# Nanobody mutations against a putative nickel-responsive regulator

The target is a putative nickel-responsive regulator from an unclassified Hydrogenobaculum.

Target sequence, possibly one domain of the protein: MENMDRAKIERICITIPKELVDFIDKKVEQSYASRSEFIRDLVREAIVEDEWKDENNELIGVLVIIYDHHKRELTQKLLDIQHNHYINILCTTHIHIDHNNCLESIMIKGPSQTIIETVNVIAGLNGVKFAKLVKASKL

Starting nanobody, numbered sequentially like the target: QVQLVESGGGLVQPRGSLRLSCAASGFTLSGAYVSWYRQAPGKEREMVSTIWVSRNSTNYSDSVKGRFTISRDNAKNTVYLHMNSLKPEDTAVYYCNAVRPGLDPWGQGTQVTVSS

Backbone model:
């Protein structure tokens, strides 16, 4: 039963402009076994993006941030945001990279719009130098 | 021109009440994470209360929980801090901060003094 999705393969024919095919073939030479594998990954990525646009989906994301831990207001804001009852934080990891920089990974579960709003606020905080949301999917 | 203006501070007796206002111009608070901070003489600035305006989700420091209430009025583009049961240790300059993508402005502060 677990292989049923893999066993449901359909053959399709498509036409693609030459310059786009050249890009596909460059990527295949670097990282993929076939044009089909690359195209499947592109389609999966598009499906994940669509999942994340639907406000009703309960999803999981991983937010990675790097920030200056010497900014007291930033630290207070990060703690307040992470302890907000409306935001479901599954786990966090925290390390000191060096004297001026901390890295945190924050696993957040909830409606996609809530996660995105949270990420956008954190990324806008004075002292946050890097913020990247990894949008997770079971696909 | 992006601006936050605090108002409503003043001199008040212990156990008294005040309402502070934080009015925004040049941007809307409807999508903002808004914080009240205070700084007492000789002390570091500390967070007092926060609100996610879009969801009306609030939080409070332990020192003010049960006494202070943060609220929003989207029609007036304003966030309030309702302060009740005031104590001498609440004496401070109160600052408003609002965060939206690309914006993190602070107000100039309003003095609150609690004395007999």
């Amino acid at each position: 039963m677990e292989n049923m999705d893999r066993a449901k393969i359909e053959r399709i024919c498509i036409t693609i402009p030459k310059e786009l095919v050249d890009f596909i073939d460059k990527k295949v030479e670097q990282s993929y076994a076939s044009r089909s594998e690359f195209i499947r990954d592109l389609v999966r990525e598009a499906i994940v993006e669509d999942e994340w646009k639907d406000e009703n989906n309960e999803l999981i994301g991983v937010l990675v941030i790097i920030y200056d831990h010497h900014k007291r207001e930033l630290t207070q804001k990060l703690l307040d945001i992470q302890h907000n009852h409306y935001i479901n934080i599954l786990c966090t990891t925290h390390i000191h990279i060096d004297h001026n920089n901390c890295l945190e990974s924050i696993m957040i579960k909830g409606p996609s719009q809530t996660i995105i709003e949270t990420v956008n606020v954190i990324a806008g905080l004075n002292g946050v130098k890097f913020a990247k949301l990894v949008k997770a999917s079971k696909l | 021109q992006v601006q936050l203006v605090e108002s409503g501070g003043g001199l008040v007796q212990p156990r008294g009440s005040l309402r502070l206002s934080c009015a925004a111009s040049g941007f809307t608070l409807s999508g903002a994470y808004v914080s009240w901070y205070r700084q007492a003489p000789g002390k570091e600035r500390e967070m007092v209360s926060t609100i996610w305006v879009s969801r009306n989700s609030t939080n409070y420091s332990d020192s003010v929980k049960g006494r202070f209430t943060i609220s929003r009025d989207n029609a007036k583009n304003t966030v309030y801090l309702h302060m009740n049961s005031l104590k001498p240790e609440d004496t401070a300059v109160y600052y408003c901060n609002a965060v939206r993508p690309g914006l993190d402005p602070w107000g100039q502060g309003t003095q609150v003094t609690v004395s007999s």

However plausible they look, all structures and binding effects here are computed, with none measured.

## Trp52Tyr, Asn97Asp and Asp104Gly

Do these mutations help, hurt or leave the starting baseline unchanged? They are predicted to hurt badly, leaving no reliable pose.

In the baseline, CDR2's Trp52 lies against the target's Ile81, Ile87, Glu117, Thr118 and Val121. In CDR3, Asn97 hydrogen-bonds to target Lys77, and Asp104 forms a salt bridge with it. A smaller ring or the lost salt bridge could matter, but their effects cannot be separated.

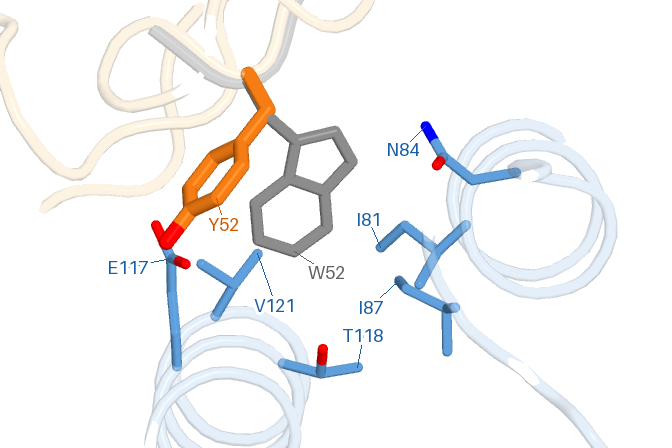
Trp52Tyr overlaid on the baseline pose near Ile81, Ile87 and Val121, with the old side chain gray, the new one orange and target residues blue. Each close-up shows one of several predicted models, with close polar atoms joined by dashes; only those that persist from model to model count as bonds in the text.

## Thr50Ser

How should Thr50Ser compare with the baseline? Binding is likely much impaired.

Thr50 in CDR2 both touches and hydrogen-bonds to target Asp80. Serine keeps a hydroxyl yet makes no lasting contact, and binder Tyr33, Tyr37 and Met47 also lose interactions. Threonine's methyl group may hold the hydroxyl in position.

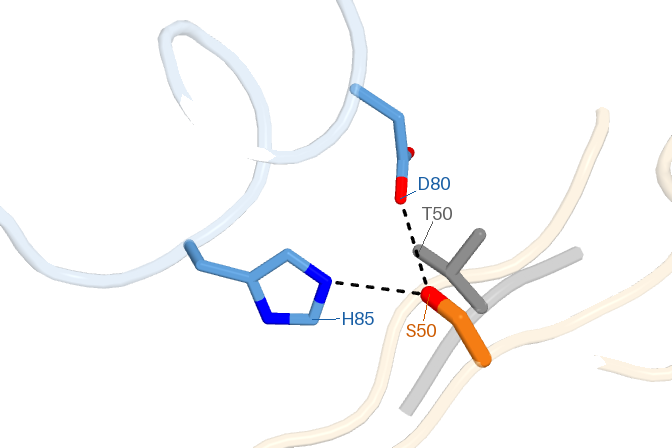
Thr50Ser with target Asp80 and His85.

## Gly31Lys, Ser57Gln and Arg100Ala

Would ordering this variant give a better binder? No, the prediction is a worse one.

In CDR2, Gln57 preserves serine's contacts with target Asn84 and Tyr86. Lys31 in CDR1 and Ala100 in CDR3 only graze target Glu117 and Gly124, respectively. Binder Tyr33, Tyr37 and Met47 lose interactions, for reasons the mutated positions do not reveal.

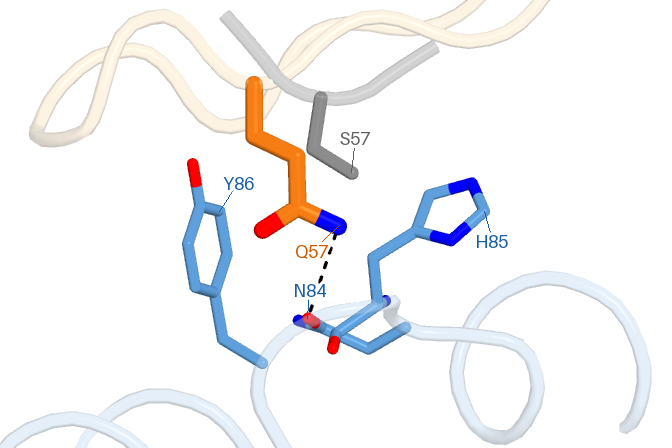
Ser57Gln with target Asn84, His85 and Tyr86.

## Thr50Tyr

Is Thr50Tyr helpful, harmful or neutral? It is predicted to be very harmful, and its placement is uncertain.

A bulky ring probably cannot fit where threonine meets target Asp80. Together with the serine result, this suggests a site sensitive to size in both directions.

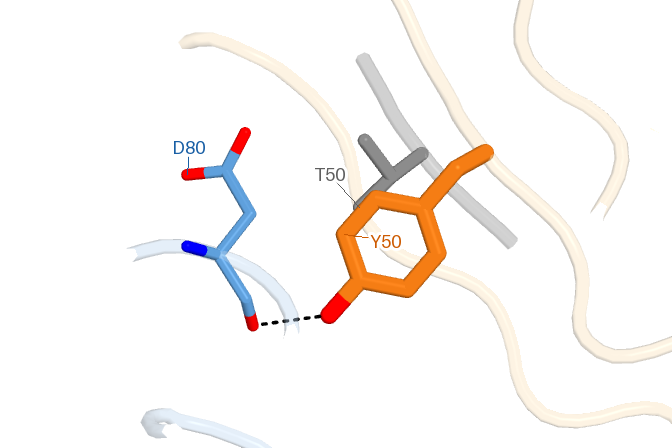
Thr50Tyr with target Asp80.

## Val99Ile

What is the expected effect of Val99Ile? Binding is likely far weaker, with no dependable pose.

Val99 in CDR3 nestles against target Val121, Gly124 and Leu125. Isoleucine is similarly hydrophobic and only one carbon larger, so the fit is probably snug.

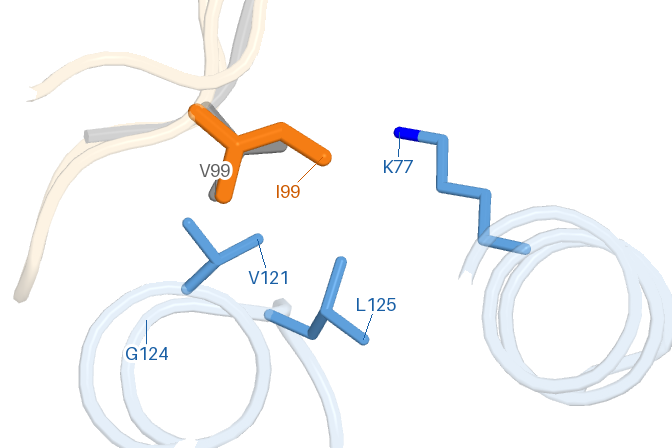
Val99Ile with target Val121, Gly124 and Leu125.

## Tyr33Asp

Would Tyr33Asp make a better binder? No, it is predicted to be far worse, and the complex is poorly defined.

Tyr33 in CDR1 rests on target Lys77, Ile81 and Val121 while hydrogen-bonding to Asp80. Aspartate removes the ring and would bring negative charge near that acidic partner.

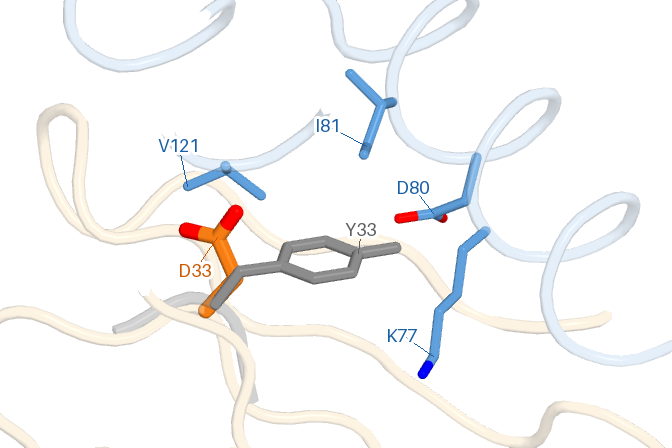
Tyr33Asp overlaid on the baseline pose near target Lys77, Asp80, Ile81 and Val121.

## Ser54Ile, Asn59Ala and Val99Pro

Does this combination help or hurt? It hurts greatly in the prediction, which finds no convincing arrangement.

In CDR2, Ser54 hydrogen-bonds to target Glu117 and Asn59 to target Asp80. Neither new side chain can do so, and proline would constrain the backbone where Val99 fits. Any of these could contribute.

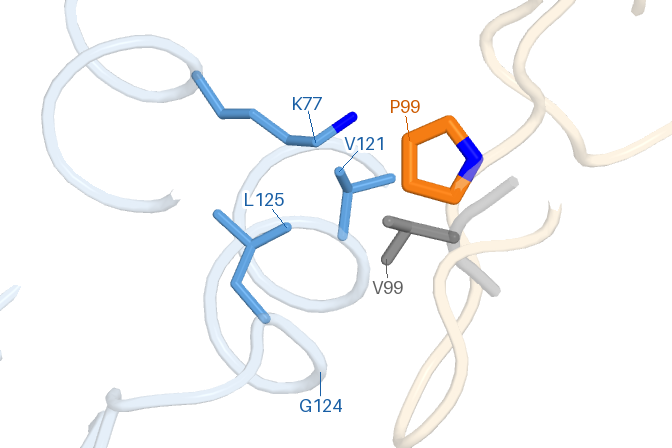
Val99Pro with target Val121, Gly124 and Leu125.

## Tyr33Ser

Where should Tyr33Ser stand relative to the baseline? Its predicted binding falls far below, without a trustworthy pose.

Serine is uncharged, so repulsion alone probably does not explain the aspartate result. Both lack the ring that covers target Ile81 and Val121 and carries a hydroxyl out to Asp80.

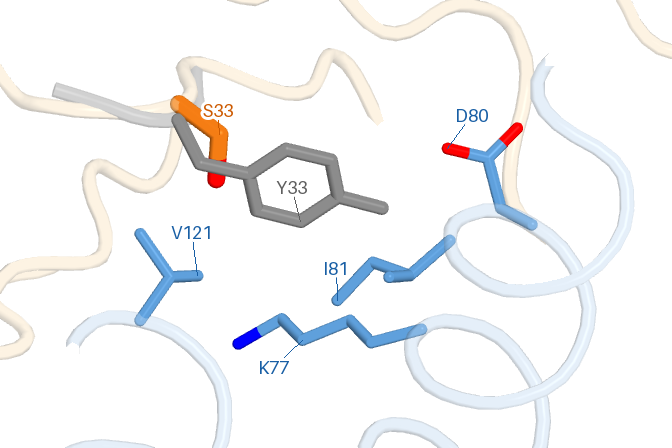
Tyr33Ser overlaid on the baseline pose near target Lys77, Asp80, Ile81 and Val121.

## Ser54Glu

Would ordering Ser54Glu be an upgrade? No, expect a much worse binder, whose position the prediction cannot settle.

Glutamate replaces a small hydrogen-bond donor with an acid facing target Glu117. Like the earlier isoleucine, it is larger and cannot donate that bond, and it probably adds repulsion.

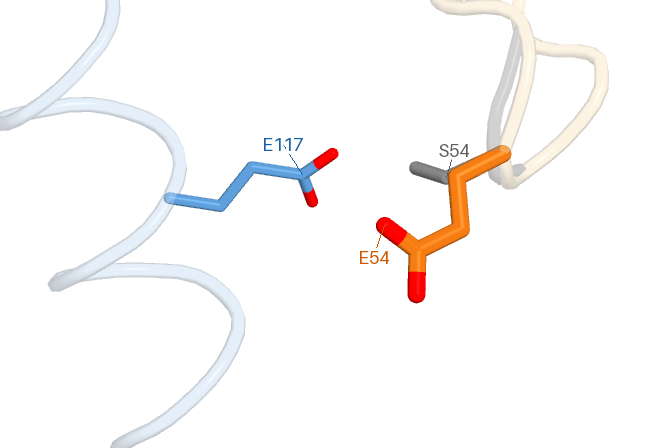
Ser54Glu overlaid on the baseline pose near target Glu117.

## Gly31Ser

Does Gly31Ser help, hurt or do neither? It is predicted to help, and it becomes the baseline.

Glycine makes no steady contact, and serine only brushes target Val121. The larger changes lie elsewhere: binder Tyr33 and Trp52 now rest against target His85, and Thr50 hydrogen-bonds to it. Some interactions go, including Trp52's with target Ile87. Serine may act indirectly, by restricting the flexibility of CDR1.

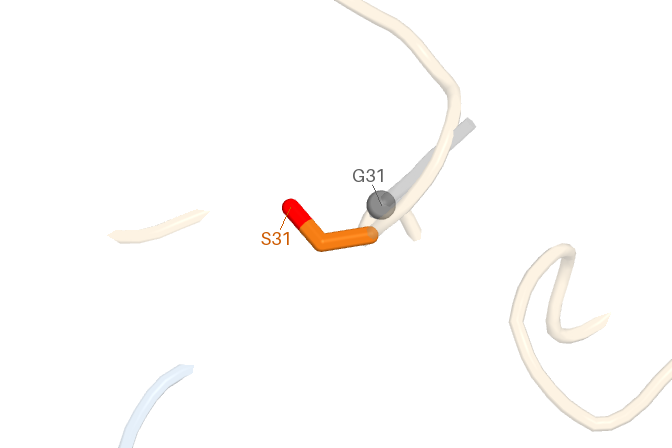
Gly31Ser, with no target residue close enough to draw.

## Pro101Tyr

How should Pro101Tyr compare with the Ser31 baseline? Binding is likely comparable, so proline stays.

Tyrosine keeps this CDR3 position against target Asn120, adds a backbone-to-backbone hydrogen bond with it and reaches Ala123. The site appears to have room for a ring, but additional contacts need not improve a design.

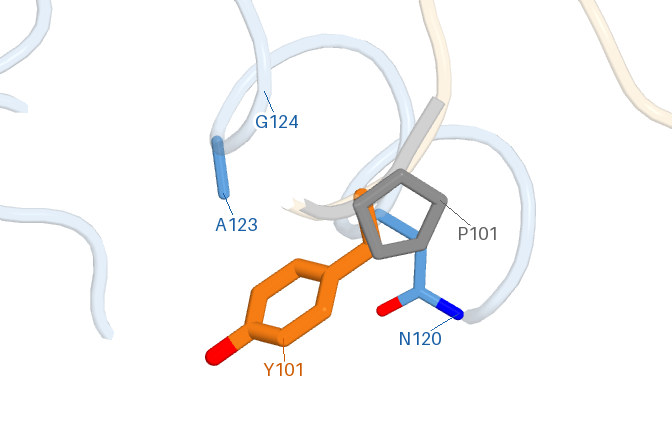
Pro101Tyr with target Asn120, Ala123 and Gly124.

## Tyr33Phe, Ser57Gly and Arg100Lys

Would these mutations give a better binder? No, a far worse one is predicted.

Phe33 still meets target Ile81 and Val121 but has no hydroxyl for Asp80. Gly57 bonds to target Asn84 through its backbone, giving up the hold that Ser57 now has on His85 and Tyr86. Lys100, like arginine, only skims target Gly124. Binder Glu44 also loses its salt bridge to target Arg72. The missing hydroxyls are plausible causes, though neither is isolated.

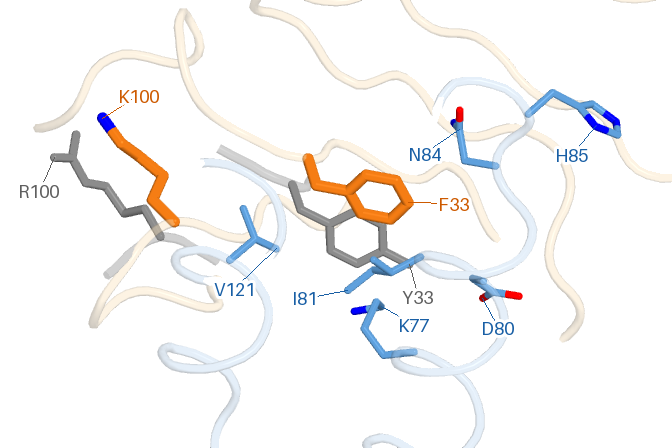
Tyr33Phe and Arg100Lys, with target residues including Asp80, Ile81 and Val121.

## Tyr33Asp on the Ser31 baseline

Is Tyr33Asp helpful, harmful or neutral in this setting? It is again predicted to be severely harmful, with no credible pose.

Tyr33 now lies against target His85 as well as its earlier partners. A short acid probably cannot fill that space in either background.

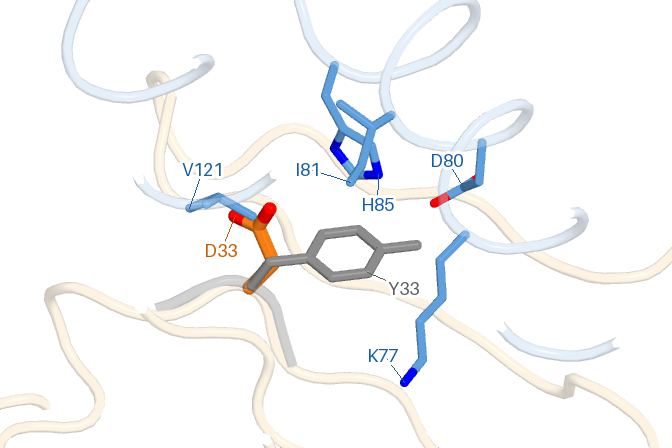
Tyr33Asp overlaid on the baseline pose near target Asp80, Ile81, His85 and Val121.

## Ser35Val, Ser57Arg and Asp104Ala

What outcome is expected from this variant? Binding is likely impaired.

Val35 in CDR1, like serine, scarcely reaches target Lys77. Arg57 stays against target His85 and Tyr86 but loses the hydrogen bonds to His85. Ala104 gives up the salt bridge to target Lys77 and the bond to Asn126's backbone. These polar losses may together explain the decline.

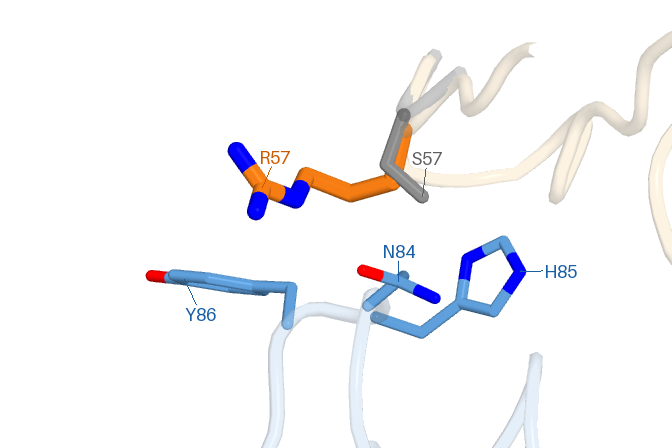
Ser57Arg with target Asn84, His85 and Tyr86.

## Arg100Asn, Pro101His and Leu103Gly

Would ordering this CDR3 variant give a better binder? Yes, according to the prediction, and all three mutations join the baseline.

His101 rests on target Asn120 as proline did. Asn100 lightly touches target Asn120 and Gly124, while Gly103 grazes Gly124 as leucine did. Binder Trp52 regains target Ile87. These modest changes do not clearly explain the gain, and no single mutation can take credit.

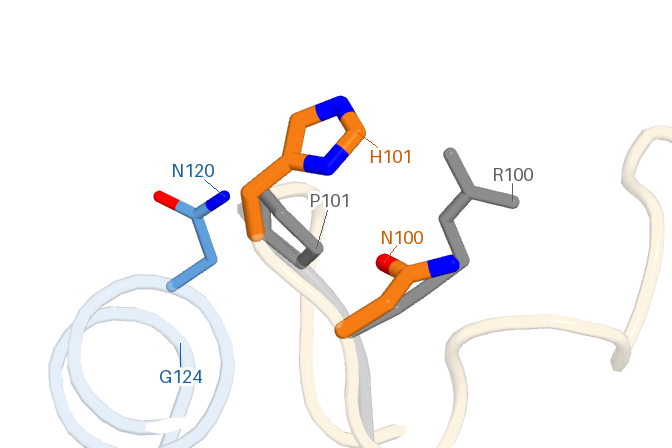
Pro101His and Arg100Asn with target Asn120 and Gly124.

## Ser31Asn

Does Ser31Asn help, hurt or make no difference? It is predicted to be about neutral, so serine stays.

Asparagine adds a glancing contact with target Glu117 to the one with Val121. Its similar performance fits an indirect role for this position.

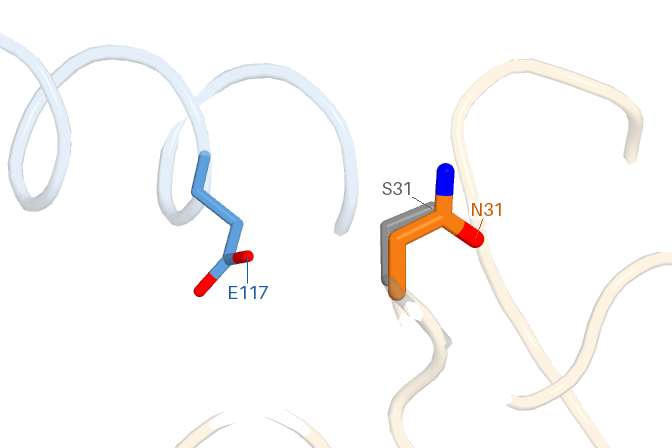
Ser31Asn with target Glu117.

## What the predictions favor

The best design carries Gly31Ser, Arg100Asn, Pro101His and Leu103Gly. It has a confidently modelled interface and is predicted to bind far better than the start.

Its sequence: QVQLVESGGGLVQPRGSLRLSCAASGFTLSSAYVSWYRQAPGKEREMVSTIWVSRNSTNYSDSVKGRFTISRDNAKNTVYLHMNSLKPEDTAVYYCNAVNHGGDPWGQGTQVTVSS

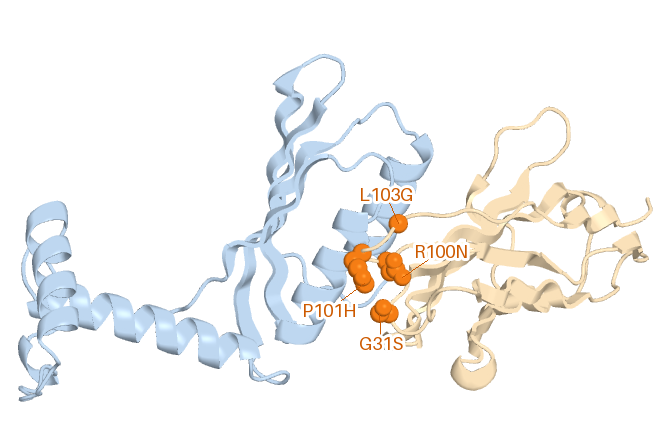
The final complex, with the target pale blue, the binder pale orange and side chains that differ from the start as orange spheres.

The predictions favor aromatic rings at binder Tyr33 and Trp52 over the target's helical Ile81 and Val121, with a compact Val99 beside Gly124 and Leu125. Around this core, the target's acids take hydrogen-bond donors: Tyr33, Thr50 and Asn59 for Asp80, and Ser54 for Glu117. Binder Ser57 holds the target's His85 loop. Salt bridges pair binder Glu44, Arg45, Arg55 and Asp104 with target Arg72, Glu73, Glu117 and Lys77, respectively.

Single mutations argue for keeping Tyr33, Thr50, Ser54 and Val99. Support for Trp52, Ser57, Asn59, Asn97 and Asp104 rests on contacts and combined mutations. Avoid shrinking Tyr33, resizing Thr50, enlarging Val99 or placing acids opposite the target's acids. The predicted gains come at the margins, from a small polar residue at binder position 31 and the combined changes at 100, 101 and 103.